Scientist: How does a binder grip a surface crowded with glutamates when arginines and aromatic rings lie among them? That is the problem at this site on ribosome-binding factor A from a Gammaproteobacteria bacterium.

The target sequence is: MPKEFGRHERIAGSVQRGLAQLLSSEVNDPRVAGLTVTEVRVSSDCRHANVFVTKMTKATDQDIEDILEGIGRASGFLRSRLAKAMDLRRCPELHFEYDYNVQRASDLTALIDSVQPAEPESDG

The starting antibody Fv is: VH: QVQLQESGPGLVKPSETLSLTCTVSGGSISGYYWTWIRQPPGKGLEWIGYIGYGIITRYNPSLKSRVTISVDTSKSQFSLKLSSVTAADTAVYYCATPDSITFPPGYAASVWGHGTTVTVSS VL: DIQMTQSPSSVSASVGDRVTITCRASQGNYKRLAWYQQKPGKAPKLLIYAVDYLESGVPSRFSGSGSGTDFTLTISSLQPEDFATYYCQQLRVSSSTFGQGTKVEIK

Co-folded model of the target and the binder:
């Protein structure tokens, strides 16, 4: 019986939902305020989770560095709360990465506008 | 798995532009970082820069004024242009990328090309 | 400007020895630190990512540790194939930096 099929994907969904709730309600660090969890990938052995986060507004390189430091320092706390909230016996270790997809879409729009004959807006 | 192959001229004259291409095959690494790294003879590795998500570029501050990295998605290629070269730009040039299926993802280069030697000489 | 300082610059060791290589970053960057092995004439090979996670196919005698600005690669029992040059890399959003390298040589 293949007990491992879909297990890491199911855990990924639970982690994503749990982190979204915890980030909105239990983390007061201003560096992590306004973060969205966009994707969670869990290793096949379920010991590690890559957690992709983003701001829904444009972030500078320094903002992203600060975000990753703040949420990274909180990773143990978040993992402990996830394990309890979801009744997981082995909650994966959390590794955070910034998801550039929102910023990529914004930067592409700004590039397109910059080649137009009209005066482009420089604010992103 | 993703495979990378550098191509371009092995000899470039001083003051000219070094132009290299990296061909990407065997993978689906969309949305990731495409990196150039070089190694002068007998010396260590030097990060040149990357292009991420097709449009986000970051360059080594010491090279920034001379470097352009770009992507041609129709050819599955990304490229390096380094202008106004001198003998100090003689090196082996590598293209590299993180593998999207390993964990954690990030900027760590798990996949490398073989490297191509570029000599800057009159 | 970010600097990565590796030490030692070289180490002379015998098969079976425990080898420790350190990197110091001029600024901290949570868990975005990698280690590479390079043999002459070859591209570098990723060993360790995120400070302490082994890349697939890397022998368990390799391990990474550290936090803040100080990081360590350890080879617990040196093998003949481990004679190579090792590099650390810090991966910041705006830029990335390699250490200058540590050559591990046969004694």
């Amino acid at each position: 019986m293949p007990k491992e099929f879909g297990r890491h994907e199911r855990i990924a969904g639970s982690v994503q939902r749990g982190l979204a709730q915890l980030l909105s309600s239990e983390v007061n660090d201003p560096r992590v305020a306004g973060l969205t969890v966009t994707e969670v990938r869990v290793s096949s052995d379920c010991r590690h989770a890559n957690v992709f986060v983003t701001k829904m507004t444009k972030a500078t390189d320094q903002d992203i560095e600060d975000i990753l430091e703040g949420i990274g320092r909180a990773s143990g706390f978040l993992r402990s709360r996830l394990a309890k909230a979801m009744d997981l016996r082995r909650c994966p270790e959390l590794h955070f990465e910034y998801d550039y997809n929102v910023q990529r879409a914004s930067d592409l729009t700004a590039l397109i506008d910059s080649v137009q004959p009209a005066e482009p807006e420089s604010d992103g | 798995q993703v495979q990378l192959q550098e191509s371009g001229p092995g000899l470039v004259k001083p003051s000219e532009t070094l132009s290299l291409t990296c061909t990407v095959s065997g993978g689906s690494i969309s949305g990731y970082y495409w990196t150039w790294i070089r190694q002068p003879p007998g010396k260590g590795l030097e990060w040149i820069g990357y292009i991420g998500y097709g449009i986000i570029t970051r360059y080594n501050p010491s090279l920034k004024s001379r470097v352009t990295i770009s992507v041609d998605t129709s050819k599955s290629q990304f490229s390096l242009k380094l202008s106004s070269v001198t003998a100090a730009d003689t090196a082996v040039y590598y293209c590299a990328t993180p593998d999207s299926i390993t964990f954690p993802p990030g900027y760590a280069a798990s996949v490398w090309g073989h490297g191509t030697t570029v000599t800057v000489s009159s | 400007d970010i600097q990565m300082t590796q030490s030692p610059s070289s180490v002379s060791a015998s098969v079976g020895d425990r080898v420790t290589i350190t990197c110091r970053a001029s600024q901290g960057n949570y868990k975005r630190l990698a280690w590479y092995q390079q043999k002459p004439g070859k591209a570098p090979k990723l060993l360790i990512y995120a400070v302490d996670y082994l890349e697939s196919g890397v022998p368990s005698r390799f391990s990474g540790s550290g936090s803040g600005t100080d990081f360590t690669l350890t080879i617990s029992s040196l093998q003949p194939e481990d004679f190579a040059t090792y590099y650390c890399q810090q991966l910041r959003v705006s830029s990335s930096t390699f250490g200058q390298g540590t050559k591990v040589e046969i004694k």

Colleague: The site spans helices and strands. All structures and binding effects we discuss are computed, not measured. HC and LC mark the binder's heavy and light chains, unprefixed residues are the target's, and numbering is sequential along each chain.

Scientist: Does HC Y53R weaken or strengthen the association?

Colleague: It is predicted to strengthen it, and becomes the baseline. HC Tyr53 rests against Tyr100 and Arg104, whereas the arginine reaches Phe52 and forms salt bridges with Glu39 and Asp99. Pairing with two acids probably outweighs repulsion from nearby Arg41.

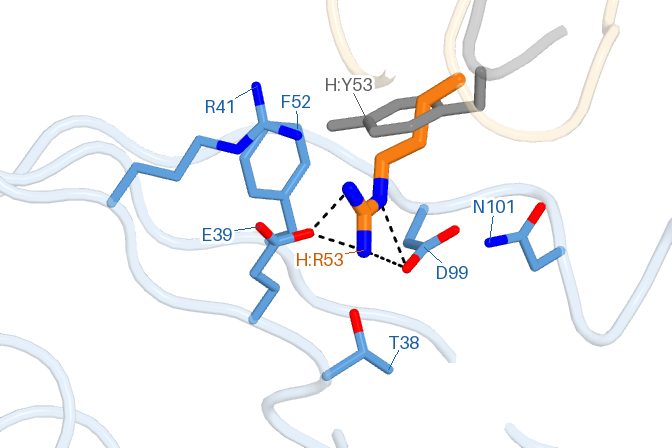
HC Y53R is shown near Glu39, Arg41 and Asp99, with the old side chain gray, the new one orange and target residues blue. Only one of the repeated predictions is pictured each time, with dashes for its possible hydrogen bonds; the text follows the consensus of the predictions, so the two can differ.

Scientist: Does HC I55R retain less affinity than the baseline?

Colleague: No, predicted affinity is about the same, so the baseline stays. The isoleucine grazes Arg104. The arginine lies against it, but their like charges may cancel any gain.

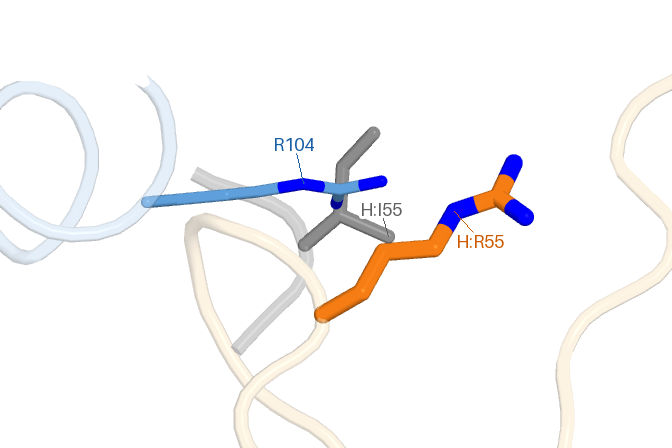
HC I55R is shown beside Arg104.

Scientist: Can you tell me whether HC R58N + HC F103L + HC G106R improves or worsens binding?

Colleague: It worsens predicted binding. HC Asn58 gives up the salt bridge to Asp61, and backbone hydrogen bonds from HC positions 103 and 106 to Asn50 and Glu97 disappear. The leucine finds new packing, apparently too little to compensate, though no single mutation can be blamed.

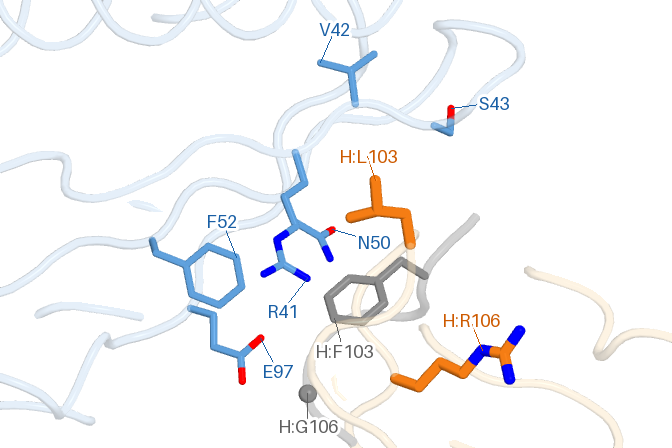
HC F103L + HC G106R is shown with Arg41, Asn50, Phe52 and Glu97.

Scientist: Does LC Y53N weaken the interaction?

Colleague: No, the modelled interaction is essentially unaffected, and the baseline stands. The tyrosine hydrogen-bonds to Glu93 and leans on His95, while asparagine only brushes Glu93. Those contacts seem dispensable.

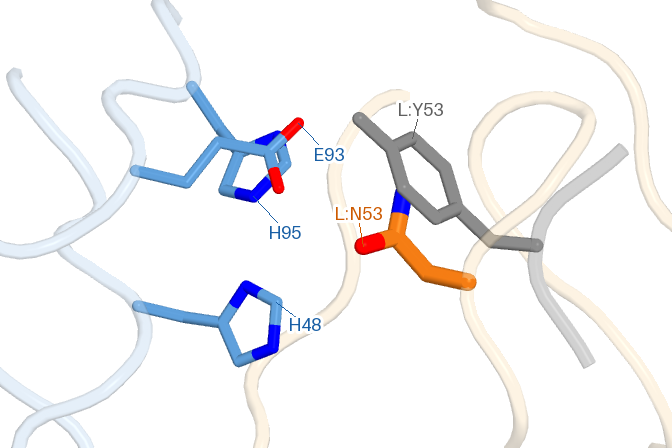
LC Y53N is shown with His48, Glu93 and His95.

Scientist: Can HC G52N + HC I55R be regarded as beneficial?

Colleague: Yes, it is predicted to be beneficial, and both mutations join the baseline. HC Asn52 meets Tyr100 where glycine has no lasting contact, and HC Tyr32 and HC Tyr33 settle against Phe52 and Glu97. HC Arg55 has no steady partner and is neutral alone, which points to the asparagine or the combination.

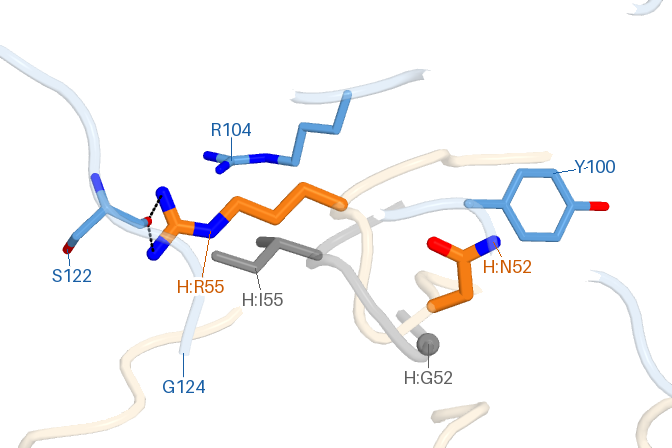
HC G52N + HC I55R is shown with Tyr100 and Arg104.

Scientist: Will HC N52H + HC I101V + HC F103Y let the binder engage more strongly?

Colleague: No, less strongly in the prediction. The histidine still meets Tyr100, but the valine loses faint contacts and the pose shifts. HC Phe103 lies against Asn50 and Phe52, with a backbone hydrogen bond to Asn50, whereas tyrosine merely skims Asn50. Its hydroxyl may fit poorly, though this round cannot isolate that.

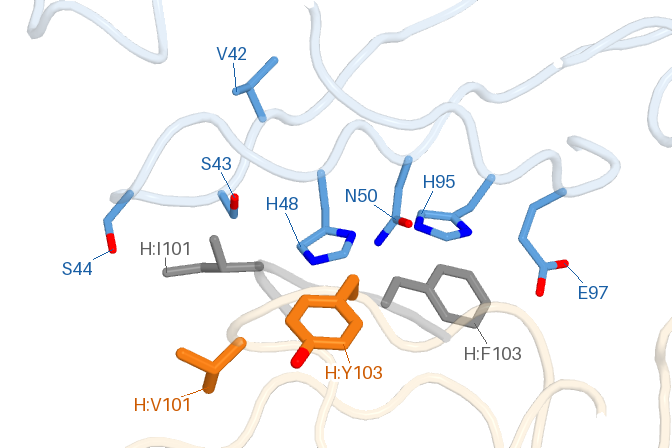
HC I101V + HC F103Y is shown with Val42, Ser43 and Asn50.

Scientist: Does LC Y49G weaken or strengthen the association?

Colleague: It is predicted to do neither, so it is not kept. This framework tyrosine only grazes His48 and His95, so perhaps glycine has little to lose.

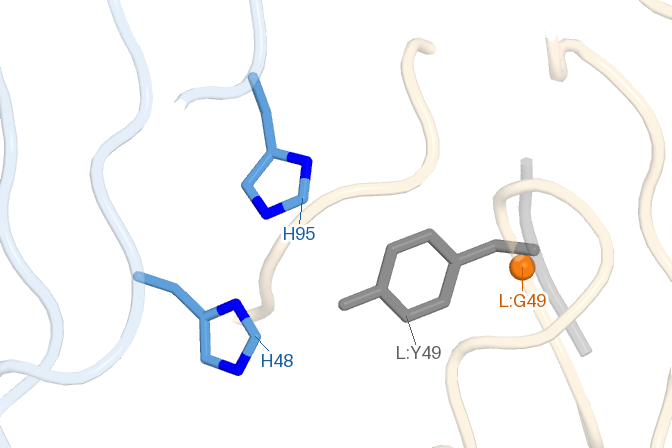
LC Y49G is shown with His48 and His95.

Scientist: Does HC Y33H retain less affinity than the baseline?

Colleague: Yes, it is expected to retain less. HC Tyr33 touches Glu97 and hydrogen-bonds to it. Histidine holds no stable contact, the pose moves, and HC Tyr32 leaves Phe52. The shorter side chain probably cannot reach the acid.

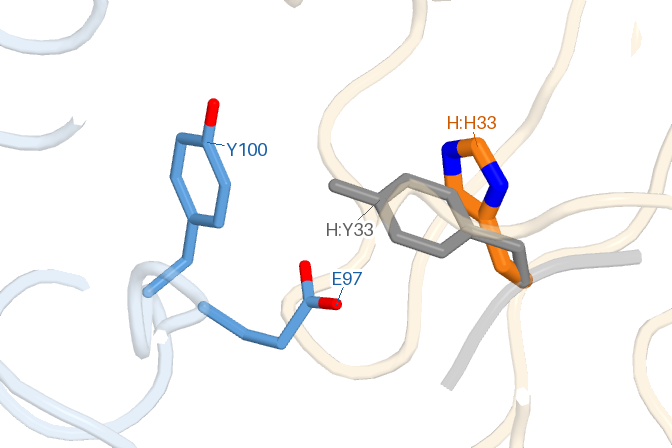
HC Y33H is shown with Glu97 and Tyr100.

Scientist: Does LC Y30R + LC R32I improve or worsen binding?

Colleague: It worsens computed binding. LC Tyr30 lies along a helix at Glu69, Gly72 and Arg73, hydrogen-bonding to the Gly72 backbone. Arginine trades most of that for a salt bridge to Glu65 and contact with Leu68, while the isoleucine forfeits LC Arg32's bridge to Glu97. Either loss could matter.

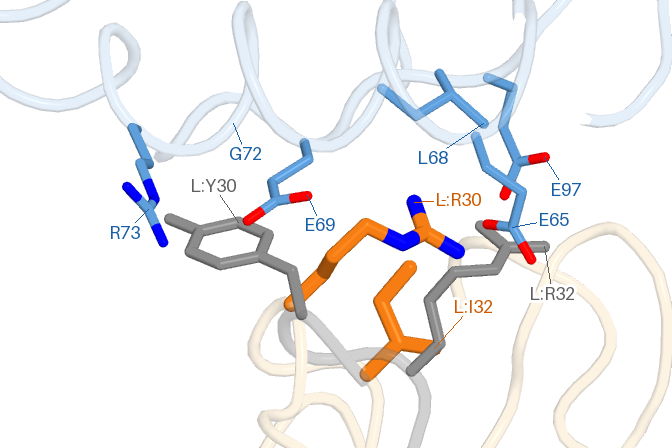
LC Y30R + LC R32I is shown with Glu65, Glu69, Gly72 and Glu97.

Scientist: Does HC P105W weaken the interaction?

Colleague: Yes, it weakens the predicted interaction. The proline, in the third heavy-chain binding loop, sits against His95, while tryptophan touches Gly72 instead. The large ring may not fit the proline's place.

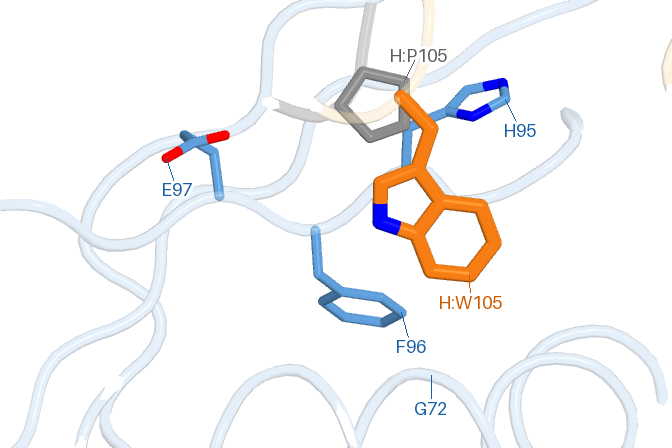
HC P105W is shown with Gly72 and His95.

Scientist: Can HC P104L + HC P105S + LC Y30D be regarded as beneficial?

Colleague: No, it is predicted to be severely detrimental. The leucine gains His48 and His95, but the serine loses His95. Aspartate gives up the tyrosine's hold on the helix and puts a negative charge near Glu69. That repulsion could contribute, as could loosening a loop by removing both prolines.

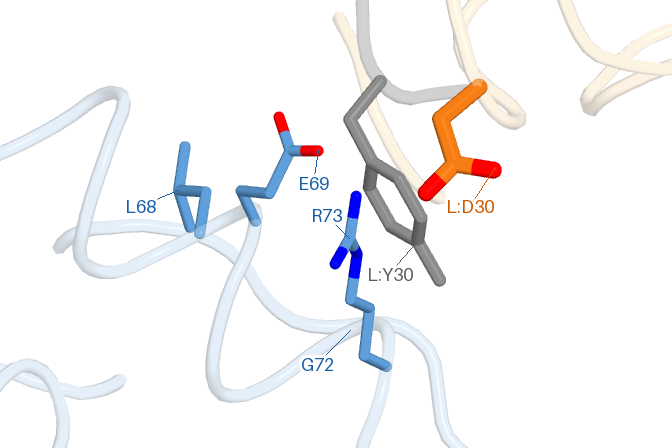
LC Y30D is shown with Glu69, Gly72 and Arg73.

Scientist: Will HC P105S + LC Y53S let the binder engage more strongly?

Colleague: No, about as strongly in the model, so the baseline holds. Both positions let go of His95, and the hydrogen bond to Glu93 goes too. Since serine is tolerated here, tryptophan's penalty probably reflects its bulk more than the missing proline.

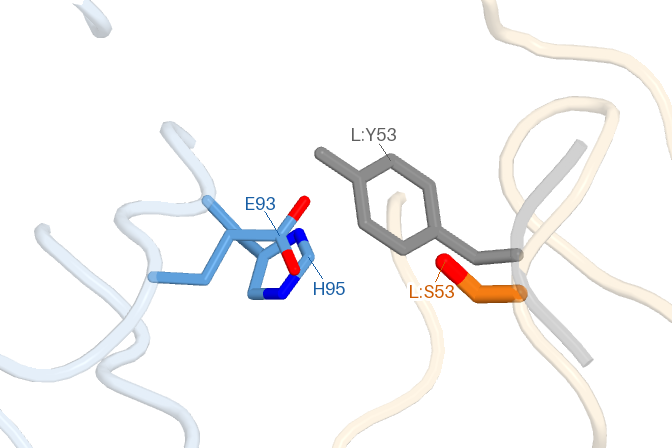
LC Y53S is shown with Glu93 and His95.

Scientist: Does HC G54S + HC I56V + LC Y53N weaken or strengthen the association?

Colleague: It strengthens the predicted association, and all three enter the baseline. Where glycine makes only glancing contact, HC Ser54 nestles against Tyr100 and hydrogen-bonds to Asn101 and, through backbone, to Arg104. HC Val56 keeps the contact with Tyr100, though HC Asn52 loses it. LC Asn53 only brushes Glu93, which gains a salt bridge from LC Lys31. The serine's bonds are a plausible cause, but it is never tried alone.

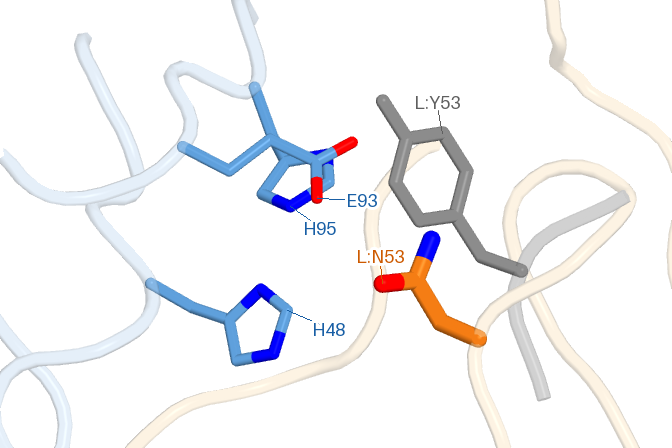
LC Y53N is shown with His48, Glu93 and His95.

Scientist: Does LC V51A retain less affinity than the baseline?

Colleague: No, it is predicted to hold more, and is carried forward. Neither side chain steadily touches the target, and LC Lys31 loses its bridge to Glu93. The contacts do not explain this gain.

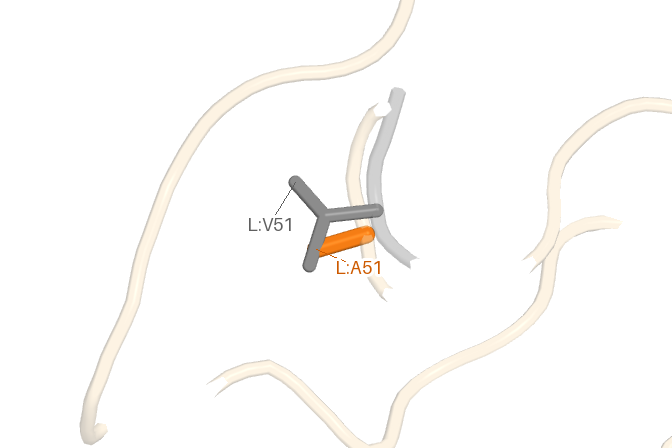
LC V51A is shown with no target residue close enough to draw.

Scientist: Can you tell me whether LC Y30R alone improves or worsens binding?

Colleague: It greatly worsens predicted binding. Arginine touches Glu69, but the backbone hydrogen bond there is lost, along with the packing against Gly72 and Arg73, and the pose shifts. Gly72 has no side chain, so it probably leaves a flat patch that suits a ring better than a flexible cation.

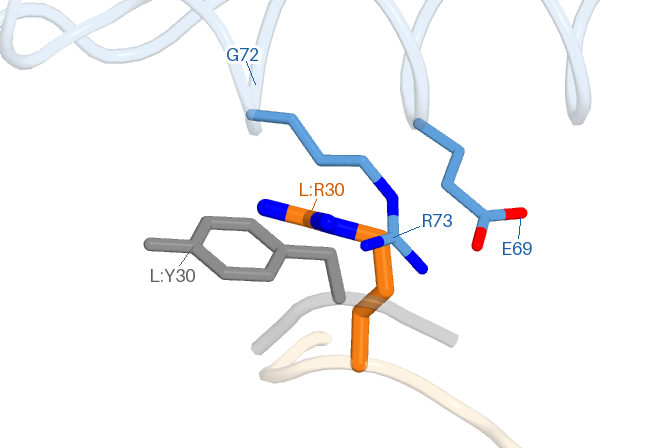
LC Y30R is shown with Glu69, Gly72 and Arg73.

Scientist: Does HC R58W + HC F103L + LC Y30D weaken the interaction?

Colleague: Yes, it sharply weakens the predicted interaction. It replaces the residues that pair with Asp61, cover Arg41 to Ser43 and Asn50, and lie over Gly72. The modelled pose is too uncertain to describe new contacts or divide the blame.

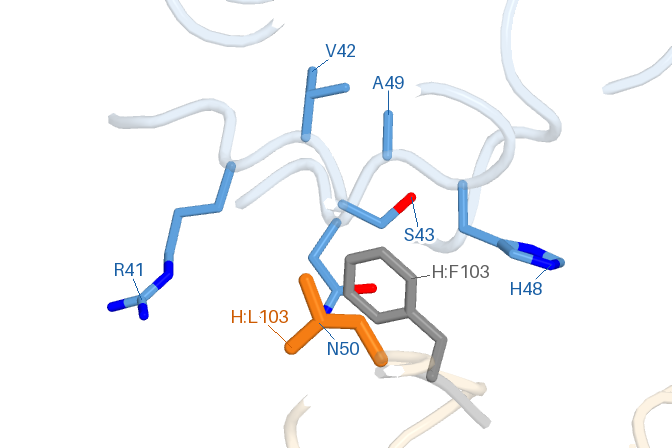
HC F103L is shown with Arg41, Val42, Ser43 and Asn50.

Scientist: Which design comes out best overall?

Colleague: The one carrying HC G52N + HC Y53R + HC G54S + HC I55R + HC I56V + LC V51A + LC Y53N. Its predicted binding is far better than the start's, and its interface is confidently modelled.

Its sequence is: VH: QVQLQESGPGLVKPSETLSLTCTVSGGSISGYYWTWIRQPPGKGLEWIGYINRSRVTRYNPSLKSRVTISVDTSKSQFSLKLSSVTAADTAVYYCATPDSITFPPGYAASVWGHGTTVTVSS VL: DIQMTQSPSSVSASVGDRVTITCRASQGNYKRLAWYQQKPGKAPKLLIYAADNLESGVPSRFSGSGSGTDFTLTISSLQPEDFATYYCQQLRVSSSTFGQGTKVEIK

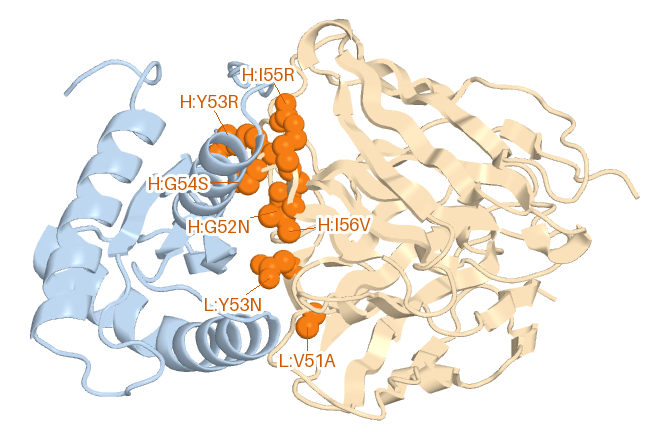
The final complex is shown with the target pale blue, the binder pale orange and side chains that differ from the start as orange spheres.

Scientist: So what does this target want from a binder?

Colleague: The predictions favor arginines with a specific acidic partner. HC Arg53 at Glu39 is the clearest case, while HC Arg58 pairs with Asp61, and LC Arg32 and LC Arg92 with Glu65. They also favor aromatics: LC Tyr30 over Gly72, HC Tyr33 reaching Glu97 and, judging only from combined mutations, HC Phe103 near Asn50. Around Tyr100 and Asn101, small polar HC Ser54 beside hydrophobic HC Val56 appears to suit.

LC positions 49 and 53 tolerate smaller residues, and alanine is preferred to valine at LC position 51. The predictions argue against great bulk at HC position 105, histidine at HC position 33 and a charged replacement for LC Tyr30. Even on this acidic surface, a positive charge is no substitute for that ring.